# Sequence changes in a minibinder against TusB

The target is the sulfurtransferase complex subunit TusB from Pseudomonadota.

Target sequence: MTLHLLSRMIETREVAALLNATLRPGDTCLFIQSGVYLAVNNRFGELFSSPVSETVNFRALADHVSARGLSDLLAPKIHTIDYTEFVTLSAENDKCITW

Starting binder, the first reference: MLSRRERRLLARSEAYQELQEAFAKEMEKFLKAVKKEVKKSGDDKKKVEEGYAKKFKQAFEEFEEQMDEMLAE

Predicted starting complex, target first:
């Protein structure tokens, strides 16, 4: 299983396509920093579709979401985690890719 | 919708991207260290994880402060 860190906005279709082609069922996408804007309802649905949206686990770092005022705007599939959960998640995955 | 702060940072995008990329590289180093340390921890696994959680919290807060200073300039 691979942990994918999304730490910034994805501005091009080419990067979005590469991300979707790289994601595998059971992988976790974690939104951090400015990447949490991708977890907002409309952007999330534009970036991820079936089967990726249904087979990948989506998480966002709670403090980063709240710092940007996005807590009420997250897509339904997004689950927030704290820093301890972030560390546990990173230790449990075989690989980590930063996007 | 981007915050006002982030729209200003995108307007200065070269410096923002460099800061973001430098932090991402440090994050990968921390994550590799976490994997090694947690595997070795045995019964102390939870304590090790909490220690790294505090380090990550501090690192993220310092990064956000650097971004805030960039906007104030």

Structures and binding outcomes alike are computed here, not measured, and may be mistaken.

## Glu49Ile

Think of Glu49Ile as a large predicted upgrade to binding. Residue 49 lies on the binder's third helix. In the starting design, Glu49 packs against target Val87 and Thr88 and hydrogen-bonds to Thr88. Ile49 keeps only the Val87 contact, while binder Val34 gains one with target Ala91. The new side chain probably helps because it is nonpolar, like Val87, whereas glutamate brings a charge to that surface. Glu49Ile is carried forward into the reference.

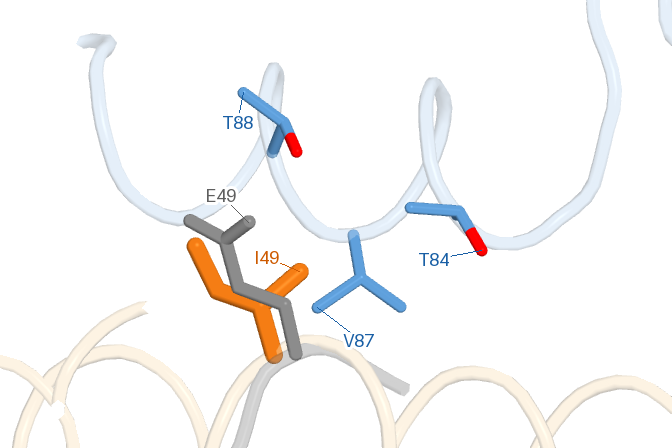
Close-up of Glu49Ile with the old side chain in gray, the new one in orange and target residues Thr84, Val87 and Thr88 in blue. Throughout, dashed lines are the polar contacts of just the one model drawn; the description keeps to bonds found in a majority of the models.

## Glu21Thr and Phe60Ile

Glu21Thr with Phe60Ile on the target: probable impairment. Phe60, on helix 3, packs against target Ile32, Gln33, His64, Tyr83 and Phe86; Ile60 retains only Gln33 and His64. On helix 2, residue 21 makes only a marginal contact with target Arg8 before and after, though threonine removes a charge opposite to arginine's. The smaller, non-aromatic side chain at 60 is a plausible cause, but the two mutations are not separated. The reference stays unchanged.

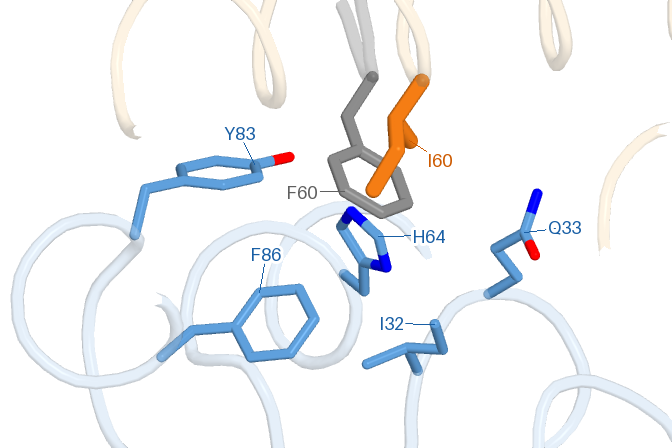
Close-up of Phe60Ile with target residues Ile32, Gln33, His64, Tyr83 and Phe86.

## Tyr16Leu and Ala53Phe

The Tyr16Leu and Ala53Phe variant's affinity probably sinks far below the reference. In the reference, Tyr16 on helix 2 packs against target Ser34 and hydrogen-bonds to it, while Ala53 on helix 3 packs against Tyr83 and Thr84. For the double mutant, the model gives no placement reliable enough to read new contacts from. Leucine cannot replace the tyrosine's hydrogen bond, and phenylalanine is much larger than alanine; either could contribute. The reference is kept.

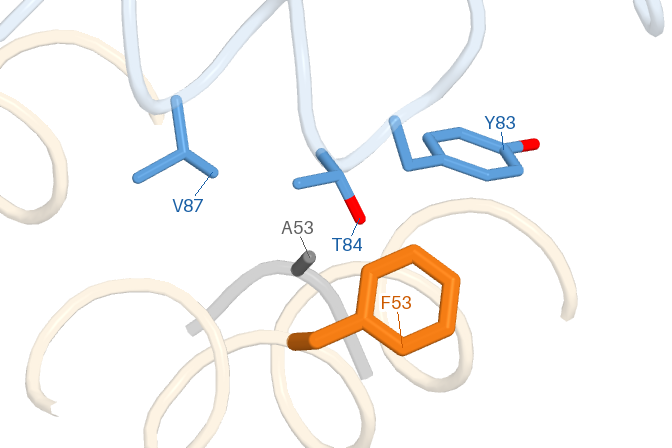
Close-up of Ala53Phe with target residues Tyr83, Thr84 and Val87.

## Phe23His

Think of Phe23His as a predicted downgrade to binding. Phe23, on helix 2, packs against target Gln33. His23 keeps that packing and adds a hydrogen bond to the same glutamine, so the contacts alone do not explain the decline. One possibility is that the polar ring gives up some of phenylalanine's nonpolar character without enough return from the new bond. The mutation is not carried forward.

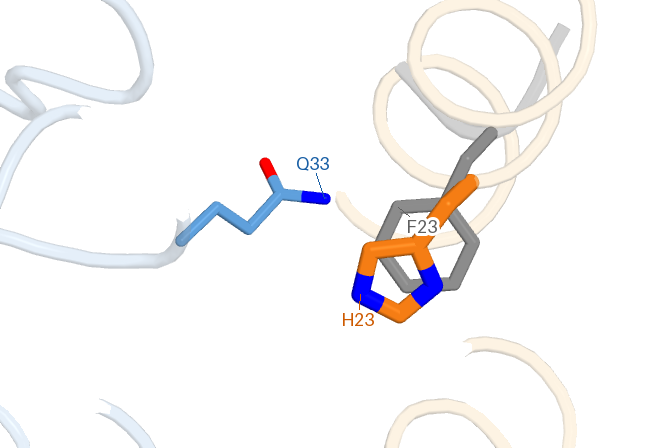
Close-up of Phe23His with target residue Gln33.

## Glu64Gln

Glu64Gln on the target: probable impairment. Glu64, on helix 3, forms a salt bridge with target Arg68. Gln64 is neutral and is left with only a marginal contact there. Elsewhere, binder Gln20 loses packing on target Arg8, Phe56 on Val87 and Phe60 on Ile32. Loss of the charge pairing is the likeliest local reason, since glutamine is similar in size to glutamate. The reference keeps Glu64.

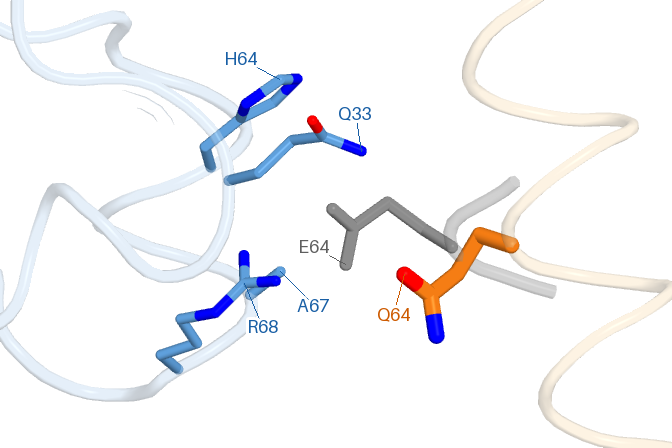
Close-up of Glu64Gln with target residues Gln33, His64, Ala67 and Arg68.

## Met27Leu and Phe56Leu

The Met27Leu and Phe56Leu variant's affinity probably rises above the reference. On helix 2, Met27 grazes target Phe86, whereas Leu27 sits loosely near Leu5 and Ile32. On helix 3, Phe56 packs against Phe86 and Val87; Leu56 packs against Tyr83 and Phe86. The binder also loses the Tyr16 hydrogen bond to Ser34, Gln20 packing on Arg8 and Val34 packing on Val87. These contacts do not explain the gain, and neither mutation can be credited alone. Both join Glu49Ile in the new reference.

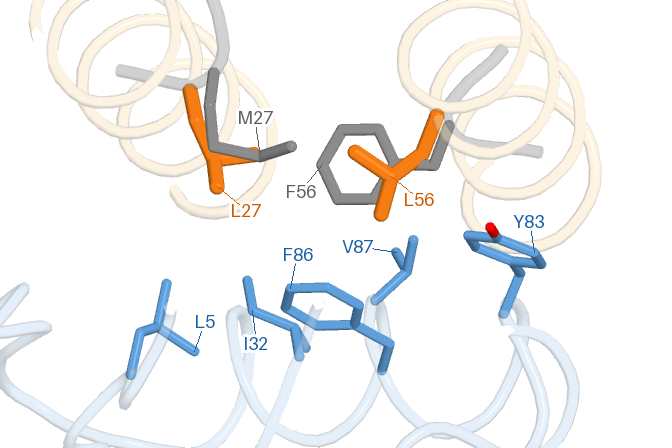
Close-up of Phe56Leu and Met27Leu with target residues Leu5, Ile32, Tyr83, Phe86 and Val87.

## Ile49Val and Phe60Val

Think of Ile49Val with Phe60Val as a predicted downgrade to binding. Val49 still packs against target Val87, as Ile49 does. At position 60, the five-residue contact of phenylalanine shrinks to Tyr83 alone. Leu27 gains packing on Leu5 and Lys35 on Ala91, but binder Glu61 now lies near target Asp63, which has the same charge. The lost aromatic bulk at 60 probably matters, although the pairing leaves its share uncertain. The reference is retained.

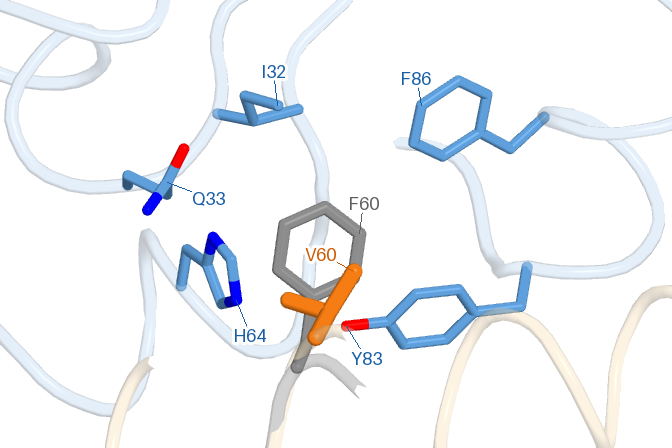
Close-up of Phe60Val with target residues Ile32, Gln33, His64, Tyr83 and Phe86.

## Ala53Leu and Lys57Met

Ala53Leu with Lys57Met on the target: probable large impairment. Both positions are on helix 3. Leu53 keeps alanine's packing on Tyr83 and Thr84, and Met57 keeps lysine's packing on Tyr83. Binder Arg8, Arg12 and Tyr16 even gain contacts with target Tyr37, Glu11 and Ser34 respectively, while Tyr52 loses Val87. Extra bulk at 53 may disturb the fit, but the listed contacts do not settle it. Neither mutation is carried forward.

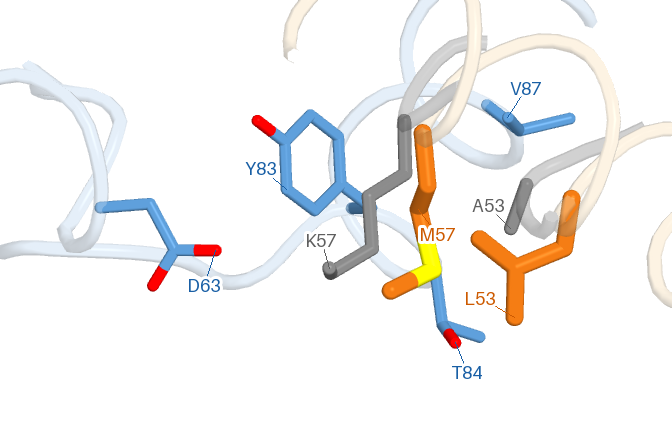
Close-up of Ala53Leu and Lys57Met with target residues Asp63, Tyr83, Thr84 and Val87.

## Gln17Asp

The Gln17Asp variant's affinity probably stays level with the reference. Residue 17 lies on helix 2, and neither glutamine nor aspartate makes a steady contact with the target. With no interaction to gain or lose, even the added negative charge has little predicted effect. The reference keeps Gln17.

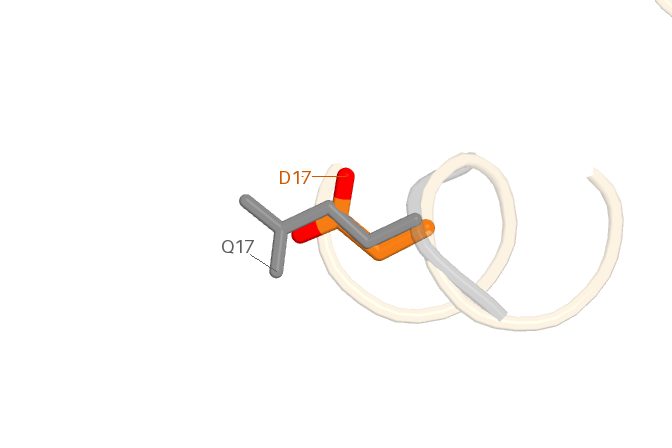
Close-up of Gln17Asp, with no target residue close enough to be drawn.

## Phe60Thr and Glu64Trp

Think of Phe60Thr with Glu64Trp as a large predicted downgrade to binding. Thr60 packs against target His64 and hydrogen-bonds to Tyr83, but loses phenylalanine's contacts with Ile32, Gln33 and Phe86. Trp64 packs against Arg68 in place of glutamate's salt bridge. New packing by Leu27 on Leu5 and by Phe63 on Gln33 does not rescue the design. Reduced nonpolar contact at 60 and lost charge pairing at 64 could both contribute. The reference stands.

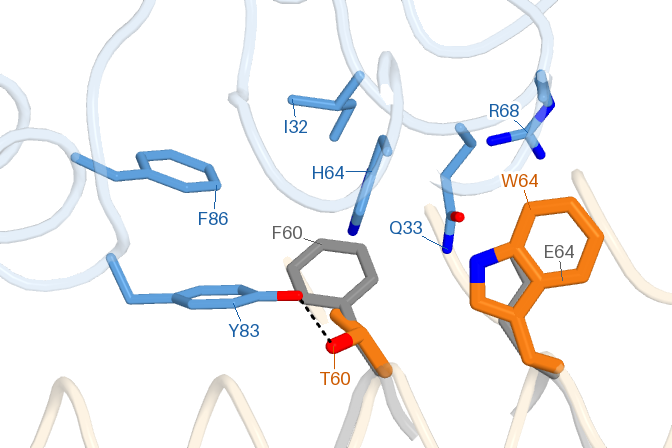
Close-up of Phe60Thr and Glu64Trp with target residues Ile32, Gln33, His64, Arg68, Tyr83 and Phe86.

## Leu31Glu and Leu56Phe

Leu31Glu with Leu56Phe on the target: probable impairment. Leu31, on helix 2, packs against target Phe86. Glu31 instead packs against Leu5 and Cys96 and hydrogen-bonds to Ser90. Phe56 keeps Tyr83 and Phe86 and adds Val87. Leu27 and Val34 also gain packing, but Lys35 loses hydrogen bonds to the backbones of Asn93 and Asp94. A charged side chain beside nonpolar Leu5 is a plausible weakness, though the effects remain unseparated. Both leucines stay in the reference.

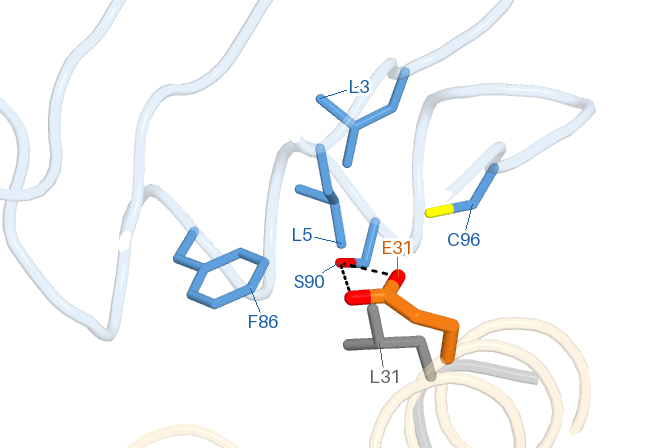
Close-up of Leu31Glu with target residues Leu3, Leu5, Phe86, Ser90 and Cys96.

## Met1His and Glu61Ala

The Met1His and Glu61Ala variant's affinity probably stays level with the reference. Residue 1 is in the loop at the start of the chain, and residue 61 is on helix 3. Neither makes a steady contact with the target before or after mutation, which fits the absence of a clear predicted effect. Neither change is carried forward.

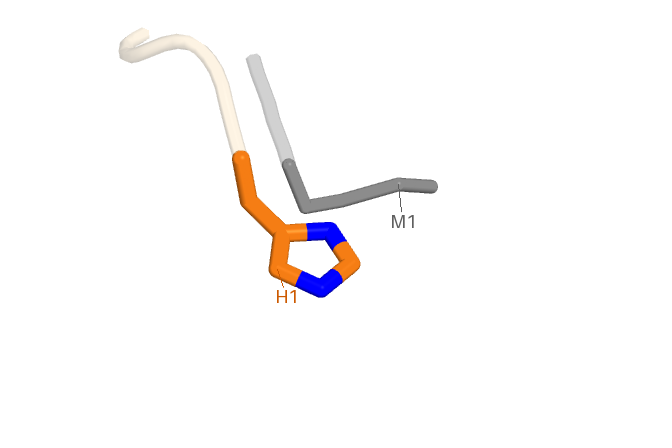
Close-up of Met1His, with no target residue close enough to be drawn.

## Phe23Leu and Phe60Tyr

Think of Phe23Leu with Phe60Tyr as a predicted downgrade to binding. Leu23 makes only a slight contact with target Gln33, where phenylalanine packs. Tyr60 keeps Gln33, His64 and Tyr83 but loses Ile32 and Phe86. Gains by Tyr16, Gln20 and Val34 do not compensate. Tyrosine preserves the aromatic ring but adds a polar hydroxyl, which may suit the nonpolar part of this surface less well. The reference keeps both phenylalanines.

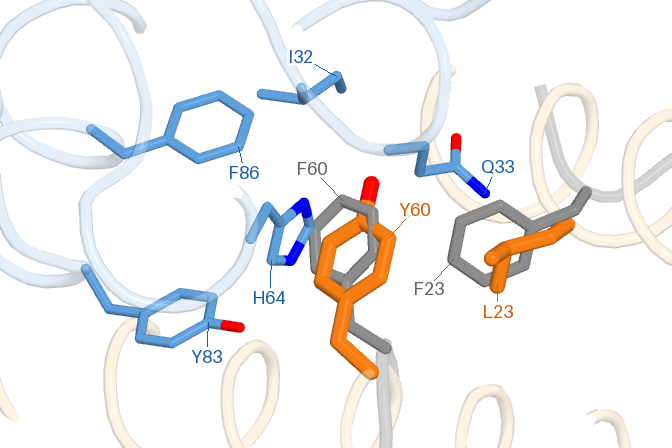
Close-up of Phe60Tyr and Phe23Leu with target residues Ile32, Gln33, His64, Tyr83 and Phe86.

## Ala53Ile and Lys57Asn

Ala53Ile with Lys57Asn on the target: probable large impairment. Ile53 keeps packing on Tyr83 and Thr84 and adds Val87, while Asn57 still packs against Tyr83. Leu27 gains Phe86, but Tyr52 loses Val87. More contact at 53 thus accompanies a worse prediction. The larger side chain may crowd its surroundings, but the contacts do not prove this. The reference is unchanged.

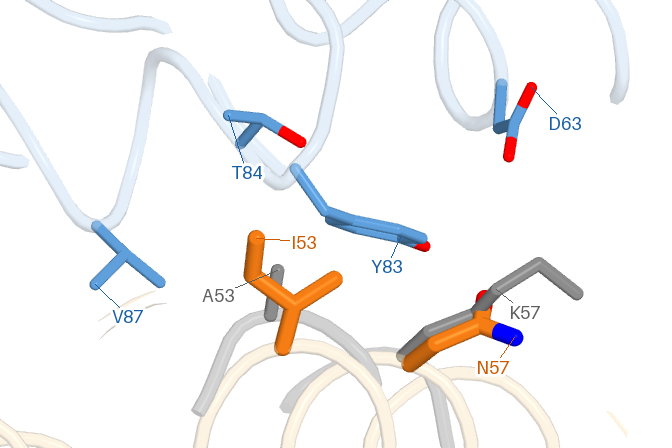
Close-up of Ala53Ile and Lys57Asn with target residues Asp63, Tyr83, Thr84 and Val87.

## Ala53Ile and Phe60Leu

The Ala53Ile and Phe60Leu variant's affinity probably sinks far below the reference. Ile53 again adds Val87 to its contacts, and Tyr52 again loses that residue. Leu60 packs against target His64 and Tyr83 but gives up Ile32, Gln33 and Phe86. Added size at 53 and the missing aromatic ring at 60 are both plausible causes. The reference keeps Ala53 and Phe60.

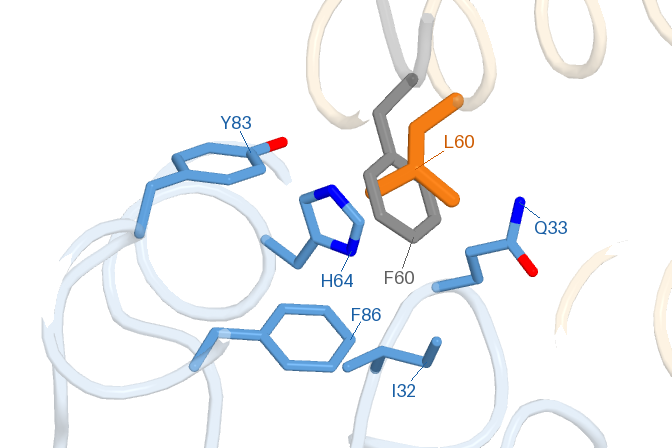
Close-up of Phe60Leu with target residues Ile32, Gln33, His64, Tyr83 and Phe86.

## Glu21Asp and Ala24Asn

Think of Glu21Asp with Ala24Asn as a large predicted upgrade to binding. Both residues are on helix 2. Glu21 barely reaches target Arg8, whereas Asp21 forms a salt bridge with it. Ala24 only grazes Thr98; Asn24 packs there and hydrogen-bonds to Ser7. Leu2 gains packing on Met9 and Tyr37, and the Ser3 backbone hydrogen-bonds to Tyr37, although Glu64 loses its salt bridge with Arg68. The new polar and charged contacts probably help, but their shares are unknown. Both mutations enter the reference.

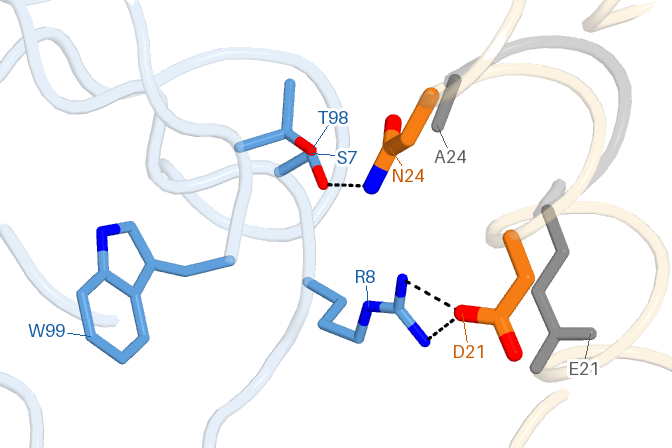
Close-up of Ala24Asn and Glu21Asp with target residues Ser7, Arg8, Thr98 and Trp99.

## The final design

The last reference is the overall best, predicted to bind far better than the start. It carries Glu21Asp, Ala24Asn, Met27Leu, Glu49Ile and Phe56Leu.

Final binder: MLSRRERRLLARSEAYQELQDAFNKELEKFLKAVKKEVKKSGDDKKKVIEGYAKKLKQAFEEFEEQMDEMLAE

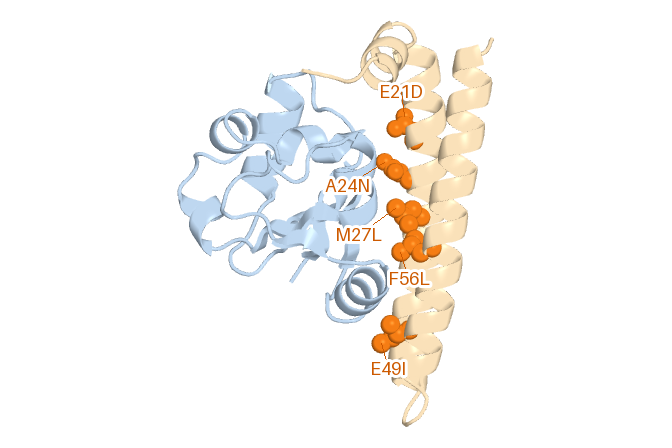
The whole final complex, with the target in pale blue, the binder in pale orange and the side chains that differ from the start as orange spheres.

## What this target wants from a binder

The predictions favor a nonpolar core on helices 2 and 3, facing target Tyr83, Phe86 and Val87. Position 60 is best left as phenylalanine: isoleucine, valine, threonine, tyrosine and leucine all lose contacts there and accompany worse predictions, though always alongside another mutation. Isoleucine suits position 49, and leucine is favored at 31 and 56, with less certainty because those comparisons involve paired changes. Phenylalanine is also preferred at 23.

Position 53 favors small alanine. Every larger replacement accompanies a large predicted loss, again never alone, so added bulk is best avoided there even when it adds contacts.

Around the core, the target favors matched polar and charged groups. Aspartate at 21 and asparagine at 24 together suit Arg8, Ser7 and Thr98. An acidic residue at 64 can pair with Arg68, and neutral glutamine is predicted to be worse there. Yet the final design loses that salt bridge while Glu6 pairs with Arg68, so the contact is not indispensable. Positions 1 and 61 appear tolerant, as does 17 in the earlier reference, although Gln17 hydrogen-bonds to Arg8 in the final model. Counting contacts alone is a poor guide: several designs gain them and are still predicted to bind less well.